# A minibinder on the small subunit of nitrite reductase

The starting design, a 69-residue minibinder, sat with its first strand paired against a strand of its target, the small subunit of NAD(P)H nitrite reductase from Alteromonadales.

Target: MSTEQNWTDICHFNDLVDNSGVCALVKEQQVAIFKVLEKGQAHFYAISNWDPIGKANVLYRGLIGSVADKTVIISPLYKQRYCLTSGECLDDEARKVSVYDVRVEGDKVQLAVA

Starting binder: QKFLFFSFPFTGDYRMIVNKEVLEAFKNFYKKHKGEMSEDEKKYYKKLIKKLEKKLKNKESVVVDIFFN

A model of the two together, with the target as the first chain:
Amino acid sequence: MSTEQNWTDICHFNDLVDNSGVCALVKEQQVAIFKVLEKGQAHFYAISNWDPIGKANVLYRGLIGSVADKTVIISPLYKQRYCLTSGECLDDEARKVSVYDVRVEGDKVQLAVA
Amino acid sequence: QKFLFFSFPFTGDYRMIVNKEVLEAFKNFYKKHKGEMSEDEKKYYKKLIKKLEKKLKNKESVVVDIFFN
């Protein structure tokens, strides 16, 4: 069955700081949202805040990096690298984090959560 | 009974987006679980909710640092 995604307003575009992450709470889920400047343009990513290796809700605090043209977040606990588009851990093929759709519509950052 | 405590951000410092929907989630969590809280926990959550209400008077959302015990 095909359905339209439900977009939830999270914050104003100007609430987000370049090259950093914040924690959002939507439908009792912690979501790490990142604003990343890439070649002078803002890109937005959203993943689960739960680090399955570090076993803590910390991924919003991760360091943003790039590996082979993949934008990654580096966990602050054990420095695993999670791809912000696929959720895959580059350092442990058995580990993955949930990825959420995020967009800017007008001046609002919006998140799709099922 | 689910451990709803674990589905809420409860440990450490958080840099969070708070809007009216998140504030209502904090209020609903407090209302549902206050019977299981210590007096210090109740005082903390009431103070947090008041603080967030003030911050949202003139804004649709704010980014705040919140410490969860």
């Amino acid at each position: 069955m095909s359905t339209e995604q439900n977009w939830t307003d999270i914050c104003h575009f100007n609430d987000l700081v370049d090259n950093s992450g914040v924690c959002a709470l939507v439908k009792e889920q912690q979501v790490a949202i990142f604003k990343v400047l890439e070649k002078g343009q803002a890109h937005f990513y959203a993943i689960s805040n739960w680090d399955p290796i570090g076993k803590a809700n910390v991924l919003y605090r991760g360091l943003i990096g790039s590996v082979a043209d993949k934008t990654v977040i580096i966990s602050p606990l054990y420095k695993q690298r999670y791809c912000l588009t696929s959720g895959e851990c580059l350092d442990d093929e058995a580990r993955k984090v949930s990825v959420y759709d995020v967009r800017v519509e007008g001046d609002k950052v919006q998140l799709a959560v099922a | 009974q689910k451990f709803l405590f674990f589905s809420f951000p409860f440990t450490g410092d958080y840099r969070m987006i708070v809007n009216k929907e998140v504030l209502e989630a904090f209020k609903n969590f407090y209302k549902k679980h206050k019977g299981e809280m210590s007096e210090d926990e109740k005082k903390y959550y009431k103070k947090l909710i008041k603080k967030l209400e003030k911050k949202l008077k003139n804004k649709e959302s704010v980014v705040v640092d919140i410490f969860f015990n």

Binder Arg15 and Ile17 made backbone hydrogen bonds with target Cys23, flanked by binder Tyr14 near target Gln30 and binder Val63 on target Asp15. All structures and changes in binding here were predicted, not measured. Residues belong to the binder unless assigned to the target.

## The paired strand and its neighbouring loops

The first variant combined Arg15 to Gln, Ile17 to Arg and Val63 to Leu. Arg15 had rested on target Val22, Ile17 on target Ile10, Cys11 and Val22, and Val63 on target Asp15. The prediction was a large loss in affinity. No reliable pose emerged; a charge in the apolar site at position 17 was a plausible cause, though not isolated.

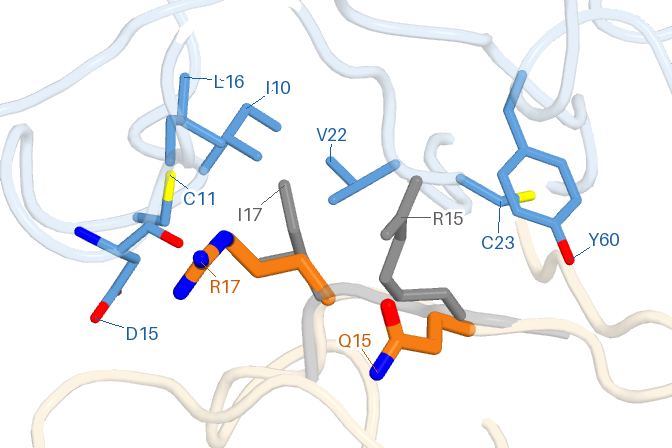
Ile17 to Arg and Arg15 to Gln, overlaid on the earlier pose, with old side chains gray, new ones orange and target residues, including Ile10, Cys11 and Val22, blue. In every panel, a dashed line is a polar contact in that particular model; a bond that most other predictions lack is treated as absent in the text.

Tyr14 to Phe altered a ring that lay against target Cys23, Gln30, Asn57 and Tyr60. So mutated, the binder was expected to bind less strongly. It could not be placed with confidence, suggesting that the hydroxyl mattered in these partly polar surroundings.

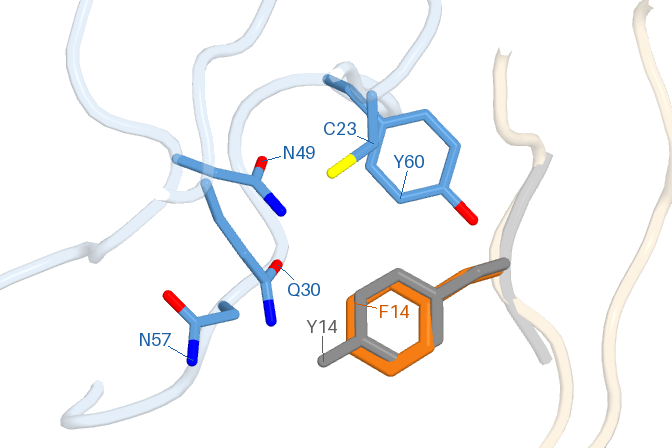
Tyr14 to Phe, with target Cys23, Gln30, Asn57 and Tyr60.

Phe8 to Tyr changed a loop residue resting on target Leu25. This variant was predicted to bind about as well as the start. Tyr8 found no stable partner and Met16 left target Cys23, so neither original contact seemed essential.

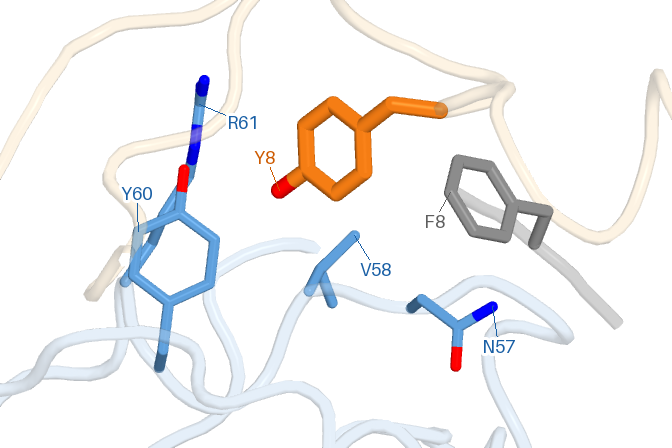
Phe8 to Tyr, with target Asn57, Tyr60 and Arg61.

Next came Tyr14 to Asn, Arg15 to Leu and Ser61 to Thr. The first two residues had covered target Cys23 and Val22, while Ser61 had touched target Cys11 and hydrogen-bonded to target His12 and Asp15. Computed affinity fell sharply. There was no dependable pose, perhaps because a short amide could not replace the tyrosine, although any of the three could have contributed.

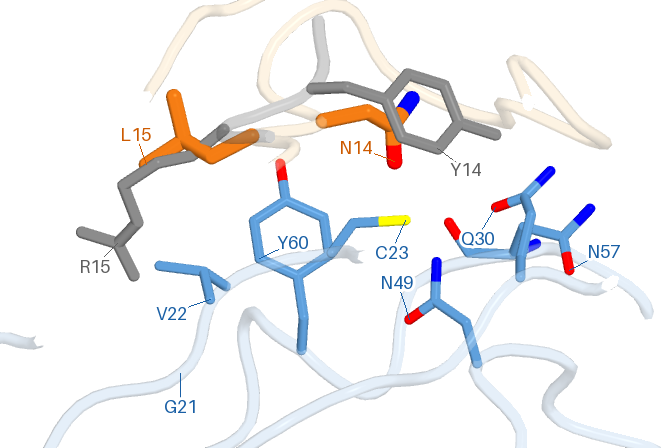
Tyr14 to Asn and Arg15 to Leu, overlaid on the earlier pose beside target Val22, Cys23 and Tyr60.

## The helices and the patch around target Val22

Phe5 to Leu, Asn28 to Lys and Phe29 to Met changed helical residues with no lasting target contact. With these mutations the binder was predicted to bind more strongly, and it became the best design so far. Of the three, only Met29 reached the target, grazing its Leu25, which hardly explained the gain.

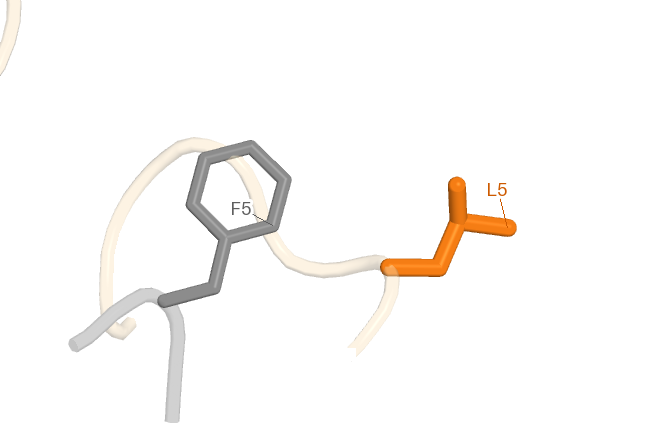
Phe5 to Leu, with no target residue close enough to draw.

To that design were added Ile17 to Val and Val63 to Leu, where Ile17 had met target Ile10, Cys11 and Val22, and Val63 only target Asp15. The variant was modelled as binding more avidly, and both mutations were carried forward. Val17 kept the backbone pairing and exchanged target Ile10 for Ala24, while Leu63 also reached target Val22. The two strands probably enclosed that apolar side chain more snugly.

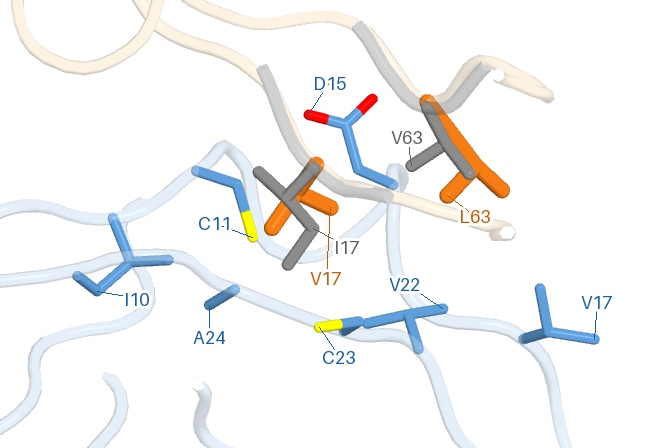
Ile17 to Val and Val63 to Leu, with target Cys11, Asp15, Val22 and Ala24.

Phe6 to Gly, Phe8 to Ala and Val64 to Ala trimmed three residues that had no persistent target contact at this stage. The calculation gave a loss in affinity. Gly6 brushed target Glu28, and Ala8 target Glu28 and Gln30. Leu5 gained target Leu25 and Arg15 a hydrogen bond to target Gly21, but Leu63 left target Asp15. Removing so much bulk may have loosened the binder's own packing.

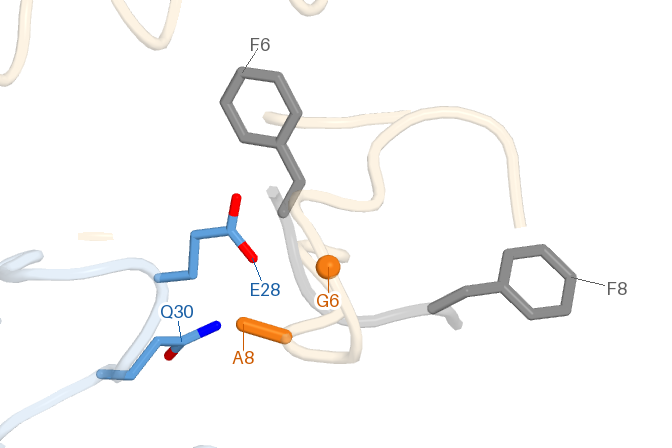
Phe8 to Ala and Phe6 to Gly, with target Glu28 and Gln30.

Val17 to Thr replaced a methyl with a hydroxyl amid target Cys11, Val22 and Ala24. This binder was expected to bind far less strongly. Thr17 kept its backbone bond and touched target Ile10 and Cys11, but lost target Val22 and Ala24; Arg15 gained a bond to target Gly21. Since threonine and valine are nearly the same size, polarity was the likely problem: a hydroxyl is costly to bury without a partner.

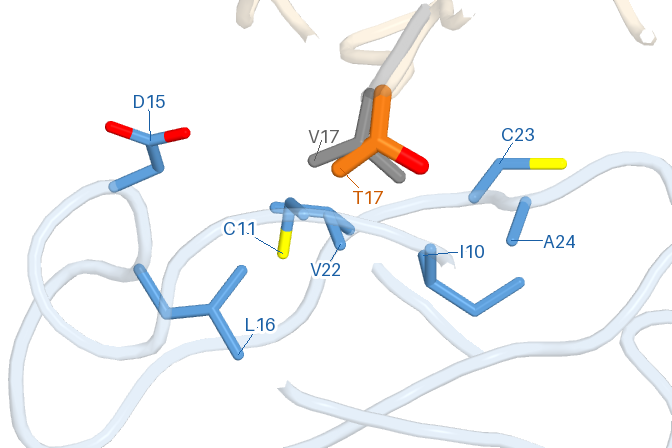
Val17 to Thr, with target Ile10, Cys11, Val22 and Ala24.

Phe6 to Gly was then made alone, removing a ring with no regular hold on the target. The variant was predicted to bind more avidly and became the best design so far. Gly6 merely skimmed target Glu28, so the contacts left the gain unexplained. The earlier triple's loss therefore probably involved one or both alanines.

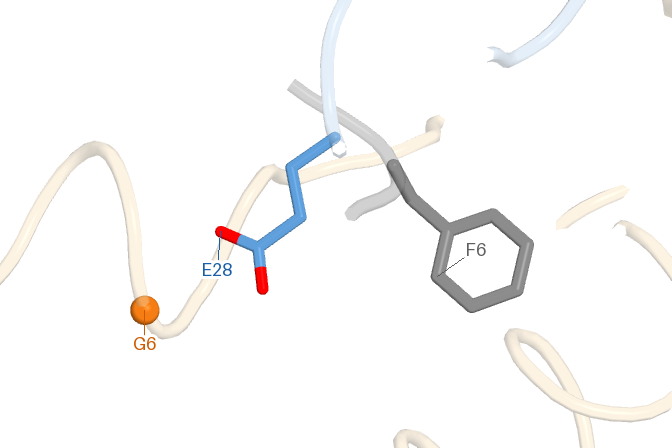
Phe6 to Gly, with target Glu28.

## Position 13 and the two strands

Ser7 to Gly came with Asp13 to Glu. Ser7 had no settled partner, and Asp13 bonded to target Tyr60 through its backbone. Predicted affinity was essentially unchanged, and neither mutation was kept. Gly7 remained unengaged, and Glu13 made the same bond, which needs no particular side chain.

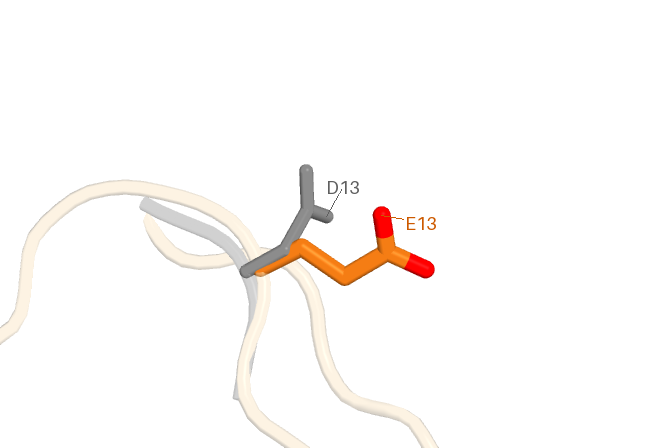
Asp13 to Glu, with no target residue within drawing range.

Val17 to Ile and Leu63 to Val restored the starting residues at two positions that shared target Val22. With this reversal the binder was expected to bind less strongly. Ile17 traded target Ala24 for Ile10, Val63 lost target Val22, and Asn19 lost a hydrogen bond to the backbone of target Asp9. This supported the Val17 and Leu63 pair without separating their roles.

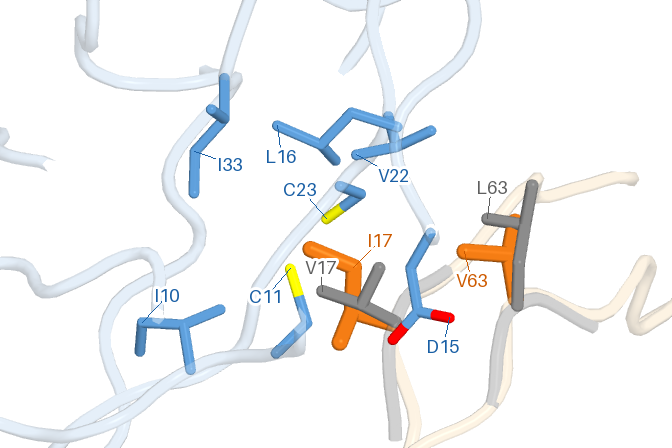
Val17 to Ile and Leu63 to Val, with target Ile10, Asp15 and Val22.

Asp13 to Leu and Leu63 to Ser changed, respectively, the residue bonded to target Tyr60 and the one spanning target Asp15 and Val22. The variant was modelled as binding far less avidly than the best design so far. Leu13 retained the backbone bond, but Ser63 reached only target Asp15. Lost apolar cover over target Val22 was a likely cause, though Leu13 may have added to it.

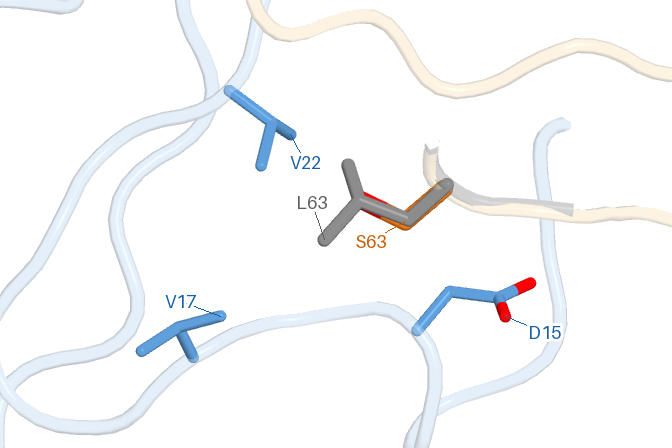
Leu63 to Ser, with target Asp15, Val17 and Val22.

Asp13 to Asn removed the charge from the residue bonded to target Tyr60. Computed affinity stayed about the same, and Asp13 was retained. The backbone bond persisted, and the charge appeared dispensable.

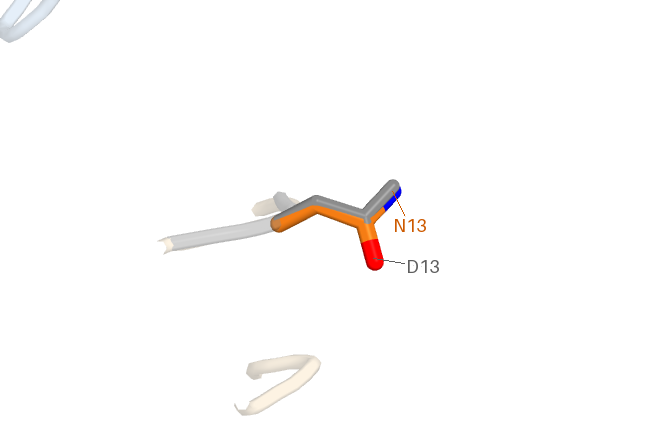
Asp13 to Asn, with no target residue near enough to show.

Asp13 to Glu, Lys42 to Arg and Leu63 to Val came together. Asp13 had held target Tyr60, Lys42 nothing consistently, and Leu63 target Asp15 and Val22. The resulting binder was predicted to bind less strongly. Glu13 kept its bond and Arg42 stayed unengaged, while Val63 lost target Val22 and binder Val17 shifted from target Ala24 to Ile10. Every replacement of Leu63 had now accompanied a predicted loss, pointing to its reach, although it was never changed alone.

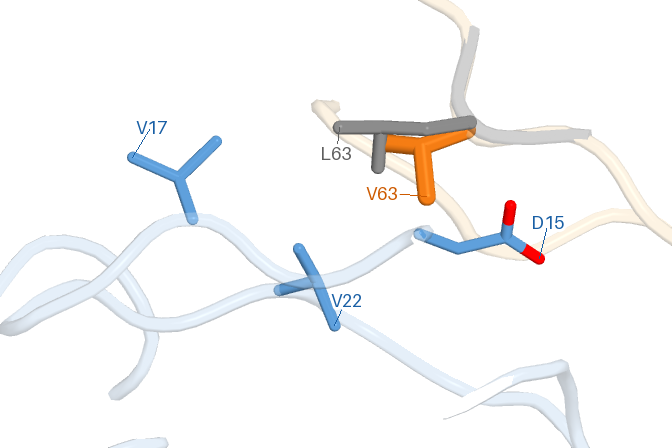
Leu63 to Val, with target Asp15, Val17 and Val22.

## The loop before the first strand

Pro9 to Ile and Phe10 to Tyr altered a loop where Pro9 had grazed target Gln30 and Asn57, and Phe10 had lain on target Leu25 and Gln30. The variant was expected to bind less avidly. Ile9 made no stable contact, Tyr10 only brushed target Arg61, and Tyr14 lost both its packing and its hydrogen bond with target Gln30. The loop apparently helped to seat Tyr14.

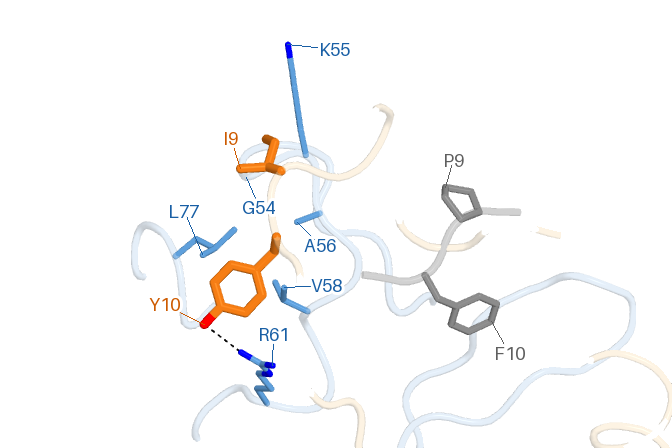
Phe10 to Tyr and Pro9 to Ile, with target Lys55, Val58 and Arg61.

Phe8 to Ala was paired with Val17 to Ile. Phe8 had by then lightly touched target Gln30 and Asn57, and Val17 sat on target Cys11, Val22 and Ala24. The prediction showed no real change in affinity, and the variant was not adopted. Ala8 met target Trp50, Ile17 covered target Ile10, Cys11, Asp15 and Val22, and Asn19 lost its bond to target Asp9. Isoleucine thus seemed tolerable with Leu63 present, unless Ala8 offset a cost.

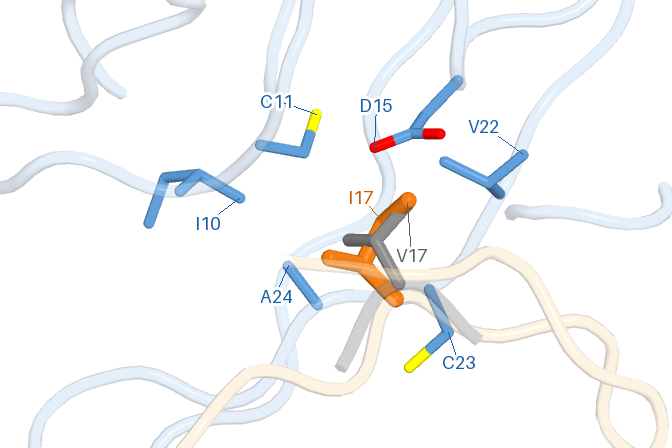
Val17 to Ile, with target Ile10, Cys11, Asp15 and Val22.

## The whole interface

The best design overall carried Phe5 to Leu, Phe6 to Gly, Ile17 to Val, Asn28 to Lys, Phe29 to Met and Val63 to Leu. It was predicted to bind far better than the start, with a confidently modelled interface.

Final binder: QKFLLGSFPFTGDYRMVVNKEVLEAFKKMYKKHKGEMSEDEKKYYKKLIKKLEKKLKNKESVLVDIFFN

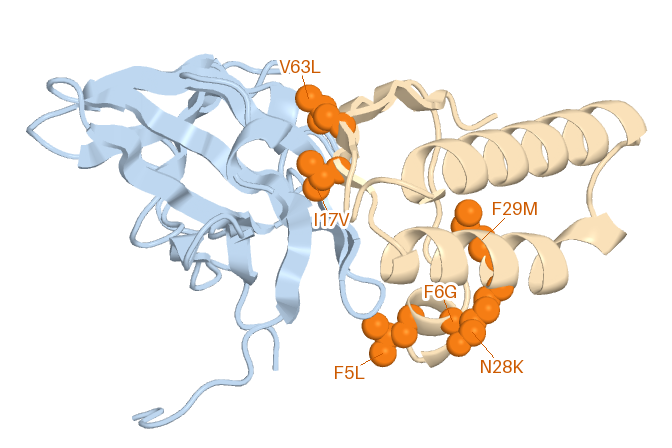
The final complex, with the target pale blue, the binder pale orange and side chains that differ from the start as orange spheres.

The predictions favored a strand paired with target Cys23 through Arg15 and Val17, with apolar side chains around target Val22: valine, or possibly isoleucine, at 17 and leucine at 63. They favored tyrosine at 14, hydrogen-bonded to target Gln30, with Pro9 and Phe10 preserved nearby. Polar contacts completed the modelled site, though none was tested alone: Arg15 with target Ser20 and Gly21, Asn19 with target Asp9 and Ile10, Glu60 with target Lys108, and Ser61 with target His12 and Asp15. Glycine was preferred to phenylalanine at 6, and position 13 accepted Asp, Glu or Asn. The changes to avoid, by these predictions, were a polar residue at 17, a shorter one at 63 and loss of the Tyr14 hydroxyl.